Researcher: What is the target, and where does the binder sit on it?

Modeller: It is a phosphoglycerate mutase from the Bacteroidota/Chlorobiota group, possibly just one domain of it. The site combines loops and helices, and faces helices 2 and 3 of a 63-residue minibinder. Every structure and outcome here is a model's prediction, with nothing measured at the bench.

Researcher: The target sequence is: MIFISAVHNYAQPKIYLVRHSEKIEDWQKDLTDFQPLNKKGIETSQRLAKYFYKINLSAIYSSPVTRTLQTVYNVSKDKKLKIEIAEACNDTSLLDSFINSLNKKFKKNESVLIVSHSNIIPYFLIKLGLKKEKFDEMKFTKSNNWLVTDYYGEIFIIEQNKNPQKIYKEKF

The starting binder is: MEKELEKELDEEDLEMIEQIVDAVEEYFQKKFGGRLSPEDKKEERENILIVFVYRRRRERRRR

Predicted starting complex, target first:
Amino acid sequence: MIFISAVHNYAQPKIYLVRHSEKIEDWQKDLTDFQPLNKKGIETSQRLAKYFYKINLSAIYSSPVTRTLQTVYNVSKDKKLKIEIAEACNDTSLLDSFINSLNKKFKKNESVLIVSHSNIIPYFLIKLGLKKEKFDEMKFTKSNNWLVTDYYGEIFIIEQNKNPQKIYKEKF
Amino acid sequence: MEKELEKELDEEDLEMIEQIVDAVEEYFQKKFGGRLSPEDKKEERENILIVFVYRRRRERRRR
């Protein structure tokens, strides 16, 4: 089934997309889902909360691991929003269905925060309309033929309702 | 919030959660010479709990 007509008819929310903050090194491989942020990562997460002080959010989405939950914890507390689990934040095969669900659920004047991973974010951005000629601007690198974002403290903003669509990043 | 989430877990899960919390605390003591504050430890425990509840809900859907 093709969703071309659905894309033309939906109001598309503004998306804030961020990588989890700095994590502990030398963590147990069998407990990877529970790998916590380090002290610098906790500070980065506090800065993320400050970034959103005057920005309204309708939802917060996270992959089901502690480091992404930890990254948006203070935003969740400040906004009184539950963190919703979205497996697409850690699985590129689920990105199309997740983005479609966001565009069905939220209006064009609403904003959502999504915390995800270094190896997922480039593909999130591509699915949201990032063009090849903009990849250098995003400073993607490669790991085993995958595009990655291997840095912290930057947030991607996708204004889906602009013509043309606007995708950029800010430091926080 | 913790009380509601804990109702979805058995004692074995709760023991594992405490072991993971202890492992995080031990790591901070070894690497940084300090303990997590009570507030940070509570936050970490809550997030670990959320992951366990998600896993159990996912398992129930697959059965």
């Amino acid at each position: 089934m093709i969703f071309i007509s659905a894309v033309h008819n939906y109001a598309q929310p503004k998306i804030y997309l961020v990588r989890h903050s700095e994590k502990i090194e030398d963590w147990q491989k069998d407990l990877t889902d529970f790998q916590p942020l380090n002290k610098k990562g906790i500070e980065t997460s506090q800065r993320l909360a400050k970034y959103f002080y005057k920005i309204n959010l309708s939802a917060i989405y996270s992959s089901p691991v502690t480091r992404t939950l930890q990254t948006v914890y203070n935003v969740s507390k400040d906004k009184k929003l539950k963190i919703e689990i979205a497996e697409a934040c850690n699985d590129t095969s689920l990105l199309d269905s997740f983005i479609n669900s966001l565009n069905k659920k939220f209006k064009k004047n609403e904003s959502v925060l999504i915390v995800s991973h270094s190896n997922i974010i480039p593909y999130f951005l591509i699915k949201l309309g990032l063009k090849k000629e903009k990849f250098d601007e995003m400073k993607f690198t490669k790991s085993n033929n995958w595009l990655v974002t291997d840095y912290y403290g930057e947030i991607f903003i996708i204004e889906q309702n602009k013509n043309p669509q606007k995708i950029y990043k800010e430091k926080f | 919030m913790e009380k509601e989430l804990e109702k979805e877990l058995d004692e074995e899960d709760l023991e594992m959660i405490e072991q993971i919390v202890d492992a995080v605390e031990e790591y901070f003591q070894k690497k940084f010479g300090g303990r997590l504050s009570p507030e940070d430890k509570k936050e970490e425990r809550e997030n670990i709990l959320i992951v366990f509840v998600y896993r159990r809900r996912r398992e129930r859907r697959r059965r």

What does E44Y do to the binder?

Modeller: It scores below the starting design. E44, on helix 3, only grazes target F34, P36, T66 and Q70, and with tyrosine there the binder cannot be placed reliably. The ring may be too bulky for that space.

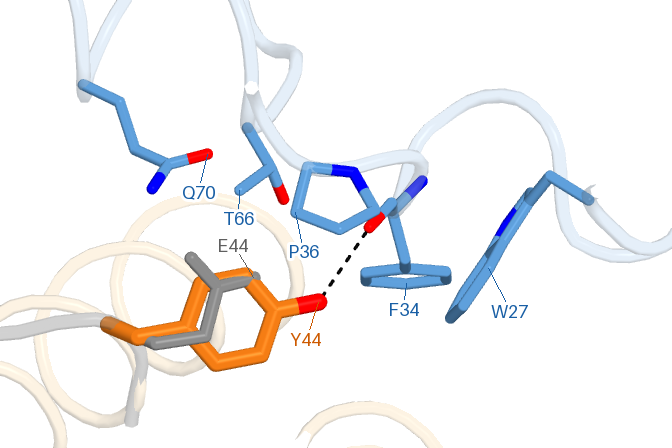
E44Y beside target W27, F34, P36, T66 and Q70, with the old side chain gray, the new one orange and target residues blue. The close-ups each come from a single predicted structure, whose polar contacts are dashed; a bond that most other predictions lack is treated as absent in the text.

Researcher: What about F52Y?

Modeller: The modelled interface improves greatly, and this mutant becomes the running best. Either ring at this helix 3 position lies against target F34. The added hydroxyl has no evident partner, so the contacts leave the gain unexplained.

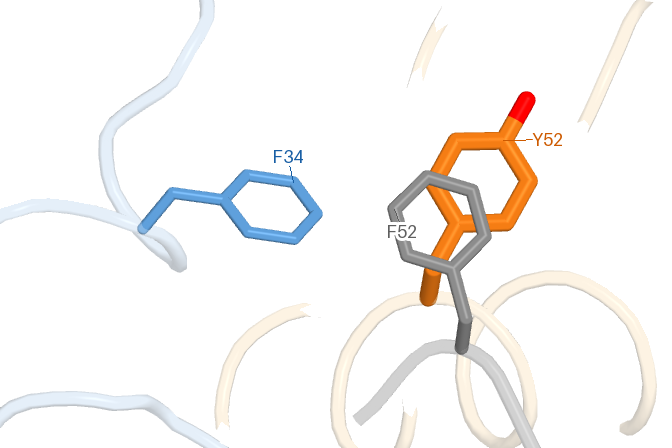
F52Y beside target F34.

Researcher: And F28L together with R55F?

Modeller: That mutant comes out far behind in the prediction. In the running best, F28 on helix 2 meets target I42, and R55 on helix 3 rests against target D33 and F34. The mutant has no dependable pose. Shrinking a ring or removing a positive charge near an aspartate could each be costly, but their effects cannot be separated.

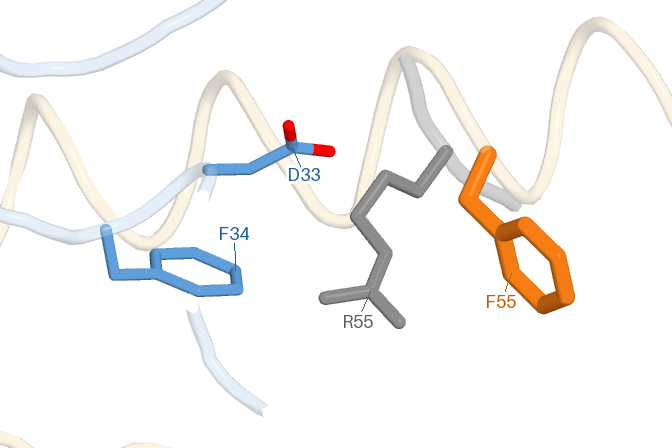
R55F laid onto the earlier design's pose, with target D33 and F34.

Researcher: How does I48F fare?

Modeller: It scores far below the running best. I48 on helix 3 sits against target F34, whereas the mutant's placement is uncertain. Both side chains are hydrophobic, which suggests that the ring's size or shape is the problem.

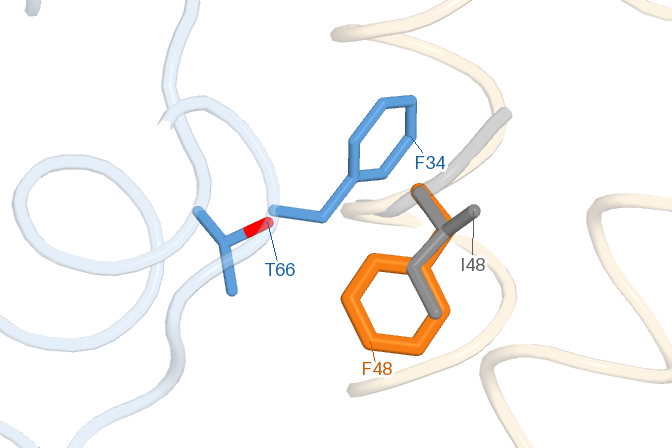
I48F with target F34 and T66.

Researcher: What happens with A23L?

Modeller: It scores about level, so the running best stays. On helix 2, leucine makes fuller contact with target Q28, which alanine only brushes. Binder R55 gains a hydrogen bond to the backbone of target D30, and binder R61 a salt bridge to target E87, while binder N47 loses target T66. Added contacts need not make a better design.

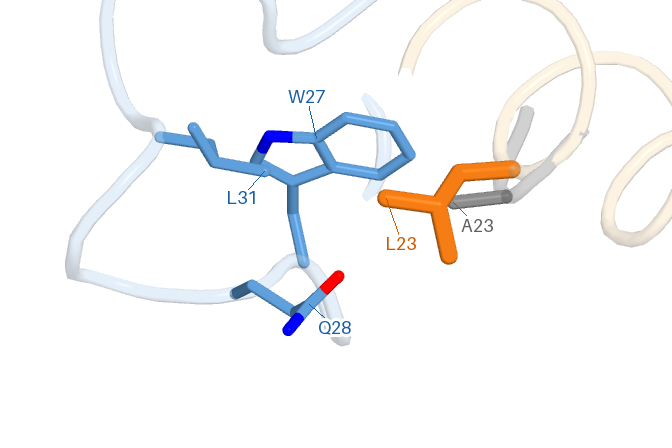
A23L with target W27, Q28 and L31.

Researcher: And Y54H?

Modeller: The prediction is essentially unchanged, and Y54 stays. Both rings on helix 3 lie against target P64 and I85, so that patch seems to accept either. Elsewhere, binder F28 shifts from target I42 to P36, and binder N47 loses target T66.

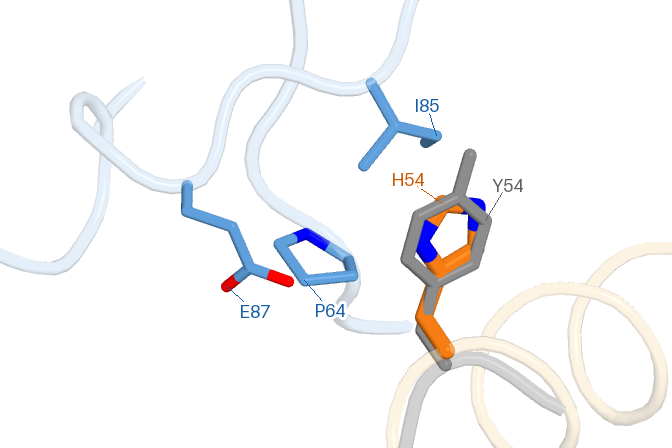
Y54H with target P64, I85 and E87.

Researcher: What does E43D do?

Modeller: The modelled interface deteriorates. The shorter acid on helix 3 keeps the contact with target Y73 and adds a hydrogen bond to it. Binder E44 also gains one to target Q70, while binder N47 loses target T66. That loss also occurs in mutants that score level, so the contacts give no clear reason.

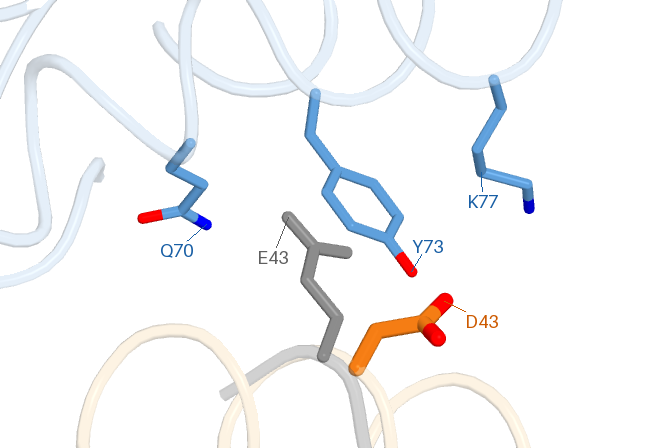
E43D with target Q70, Y73 and K77.

Researcher: How about I20L?

Modeller: It comes out far behind in the prediction. I20 on helix 2 touches target L31 and F34, but leucine keeps only F34, although binder R61 gains a salt bridge to target E87. Moving the side chain's branch may loosen the fit against this hydrophobic loop, though that is a tentative explanation for so large a drop.

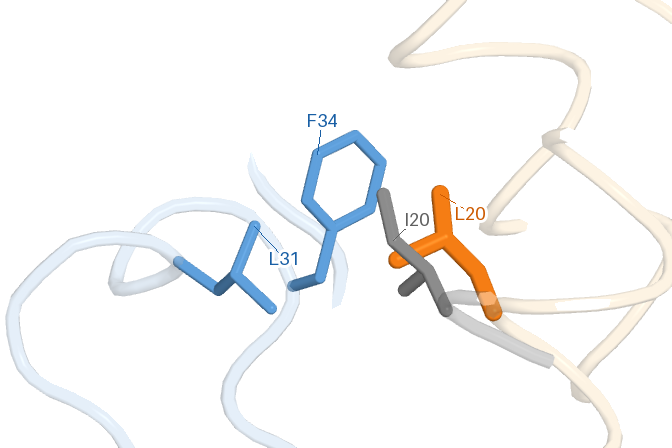
I20L with target L31 and F34.

Researcher: And N47Q?

Modeller: The modelled interface deteriorates sharply. N47 on helix 3 lies against target T66 and L69, and the longer glutamine leaves both for Q70. Binder A23 gains contact with target W27, and binder E44 a hydrogen bond to target Q70. A longer polar side chain seems poorly suited to the spot beside T66 and L69.

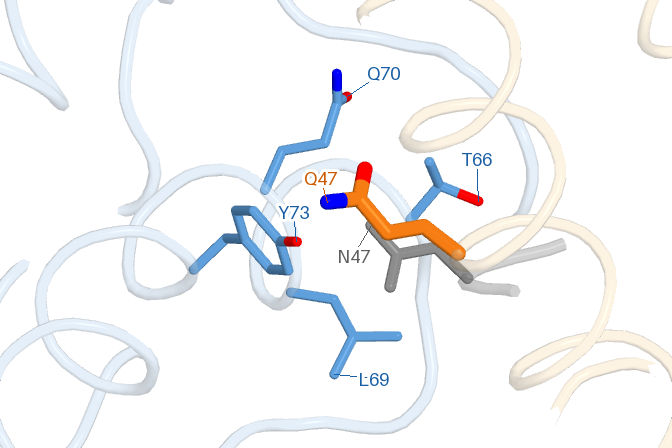
N47Q with target T66, L69, Q70 and Y73.

Researcher: What if I20L is paired with Y27Q?

Modeller: The pair scores about even with the running best and is not kept. This time L20 touches both target L31 and F34. Y27 on helix 2 contacts target I24 and hydrogen-bonds to D26, whereas glutamine bonds to the D26 backbone and meets target W27. Binder F32 picks up target I24, and binder N47 and V51 lose target T66. Given the result for I20L alone, Y27Q appears to offset its cost.

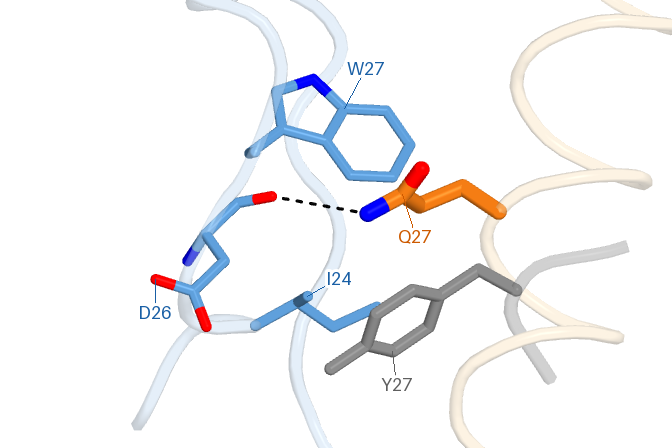
Y27Q with target I24, D26 and W27.

Researcher: And I20L with N47I?

Modeller: This mutant comes out ahead in the prediction, so both changes join F52Y in the running best. I47 keeps target T66 and L69 and adds Q70 and Y73, while binder E44 gains a hydrogen bond to Q70. Since I20L alone scores far lower, the credit points to N47I, whose branched hydrophobic side chain probably fits this target helix better than an amide. L20 again touches only target F34, so losing L31 is not decisive in itself.

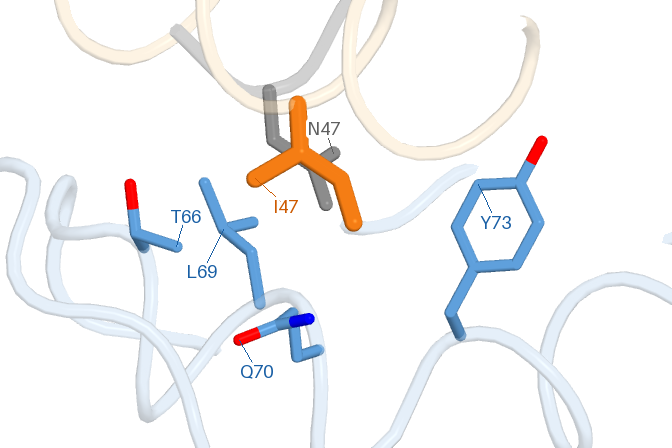
N47I with target T66, L69, Q70 and Y73.

Researcher: What does V51I do?

Modeller: The modelled interface improves, and the change is carried forward. One helical turn from binder I47, isoleucine retains target F34, P64, V65 and T66, and trades D33 for L69. Its extra carbon plausibly fills a largely nonpolar hollow. Binder E46 gains a salt bridge to target K77, and binder Y54 meets and hydrogen-bonds to target E87. Binder I50 loses target I85, and binder R58 its salt bridge to target D33.

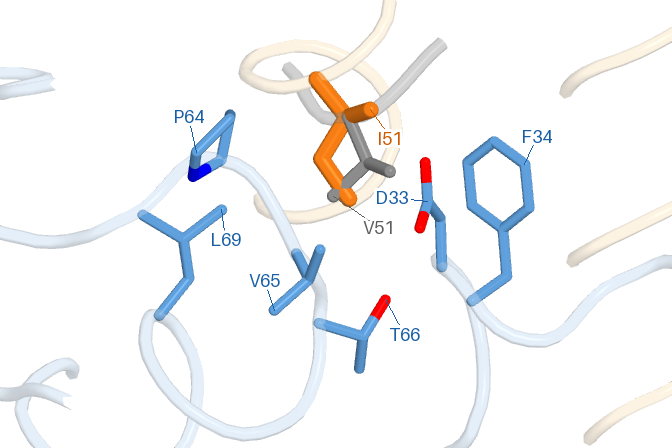
V51I with target D33, F34, P64, V65, T66 and L69.

Researcher: How does F32H compare?

Modeller: It scores about the same and is not adopted. F32 on helix 2 leans on target K39, while histidine makes no consistent contact, suggesting that this interaction contributes little.

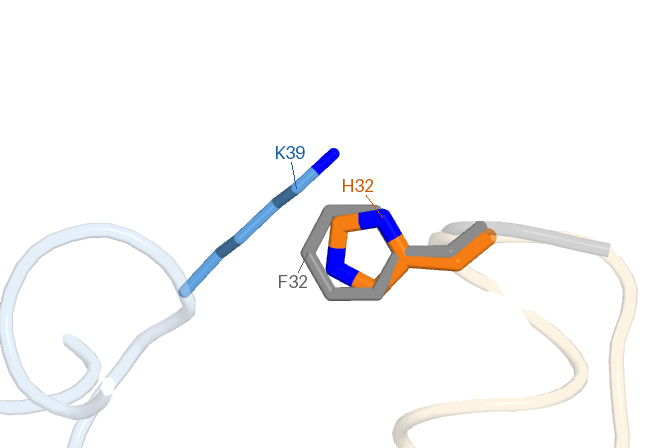
F32H beside target K39.

Researcher: What about K31R with I50R?

Modeller: Together they score far below the running best. On helix 2, R31 preserves lysine's salt bridge to target D26. On helix 3, R50 gives up isoleucine's contact with target L69 and hydrogen-bonds to the backbone of target I83. The salt bridge to target K77 passes from binder E46 to E43, and binder Y27 loses its hydrogen bond to D26. Replacing a hydrophobic contact with a charge is the likelier cause, but neither change is tested alone.

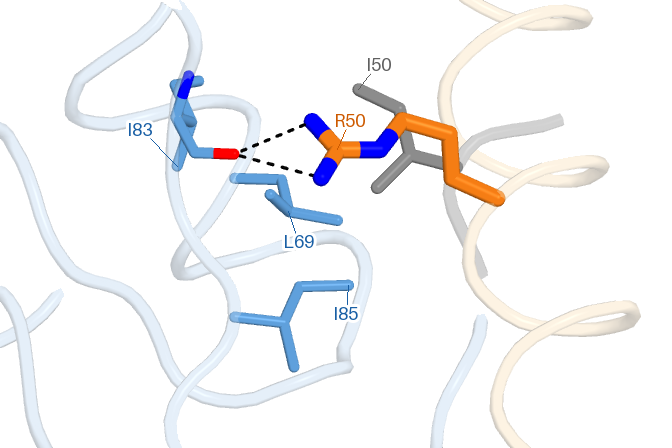
I50R with target L69, I83 and I85.

Researcher: And D40L?

Modeller: The prediction hardly moves, so D40 stays. Aspartate on helix 3 has no lasting contact with the target, and leucine reaches target I42 without evident benefit.

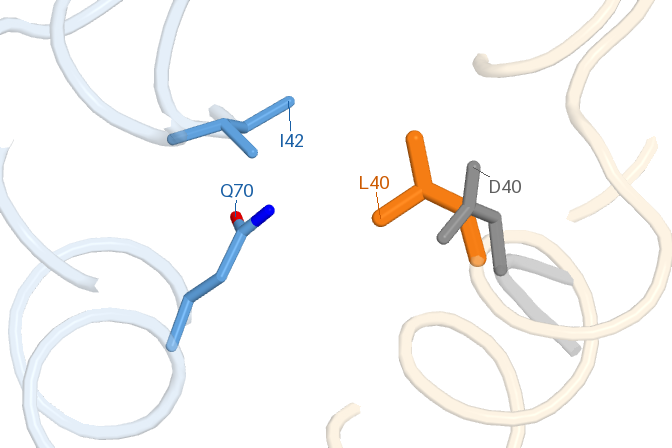
D40L with target I42 and Q70.

Researcher: What happens on reverting position 52, with Y52F?

Modeller: It comes out about level, and Y52 is retained. Both rings still meet target F34. The large earlier advantage of tyrosine therefore seems to depend on the surrounding sequence, in a way the contacts do not reveal.

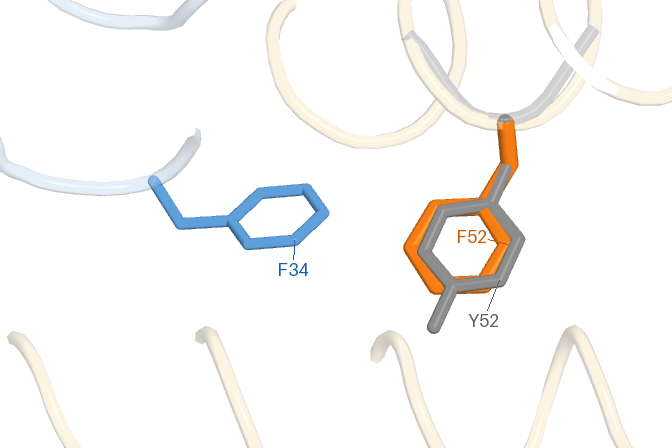
Y52F beside target F34.

Researcher: And L20K?

Modeller: It scores on a par with the running best, which keeps L20. Leucine here touches target L31 and F34, and so does lysine, presumably through the hydrocarbon part of its side chain. Binder I50 also regains target I85.

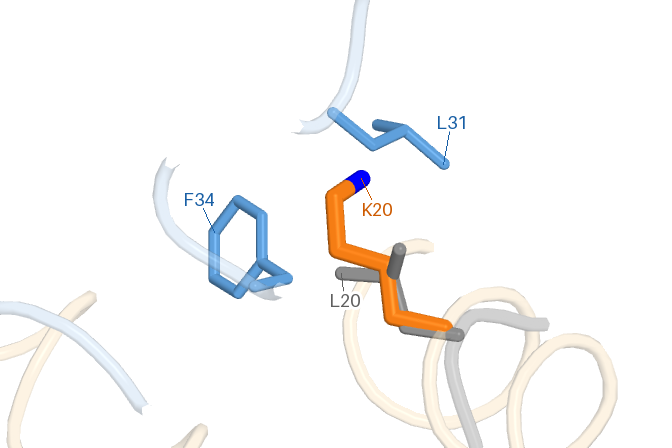
L20K with target L31 and F34.

Researcher: Which design is best overall?

Modeller: The one carrying I20L, N47I, V51I and F52Y. It scores far above the start, and its interface is predicted with confidence.

Its sequence is: MEKELEKELDEEDLEMIEQLVDAVEEYFQKKFGGRLSPEDKKEEREIILIIYVYRRRRERRRR

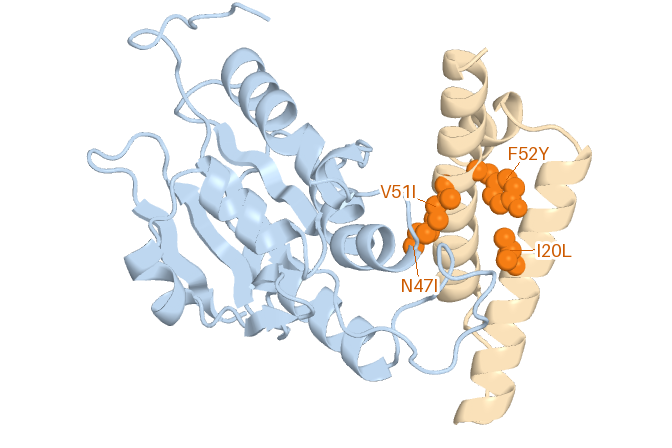
The whole final complex, with the target pale blue, the binder pale orange and side chains that differ from the start as orange spheres.

Researcher: So what does this target want from a binder?

Modeller: The predictions favor a branched hydrophobic face on helix 3. Binder I47 and I51 cover the patch around target T66 and L69, with I50 also against L69 and I48 against target F34. Around them, binder position 52 takes tyrosine or, in the final setting, phenylalanine, and position 54 accepts tyrosine or histidine where tested. Helix 2 covers the target's loops through L20, V24 and Y27, although the preference at position 20 depends on the other changes. Binder K31, E46 and R55 supply opposite charges for target D26, K77 and D33, respectively.

The predictions disfavor the aromatic changes at binder positions 44 and 48, glutamine at 47, aspartate at 43, I20L on its own, and the pairs F28L with R55F and K31R with I50R. Extra hydrophobic contact at 23 or 40 brings no computed gain, so a close fit at the centre appears to matter more than a wider footprint.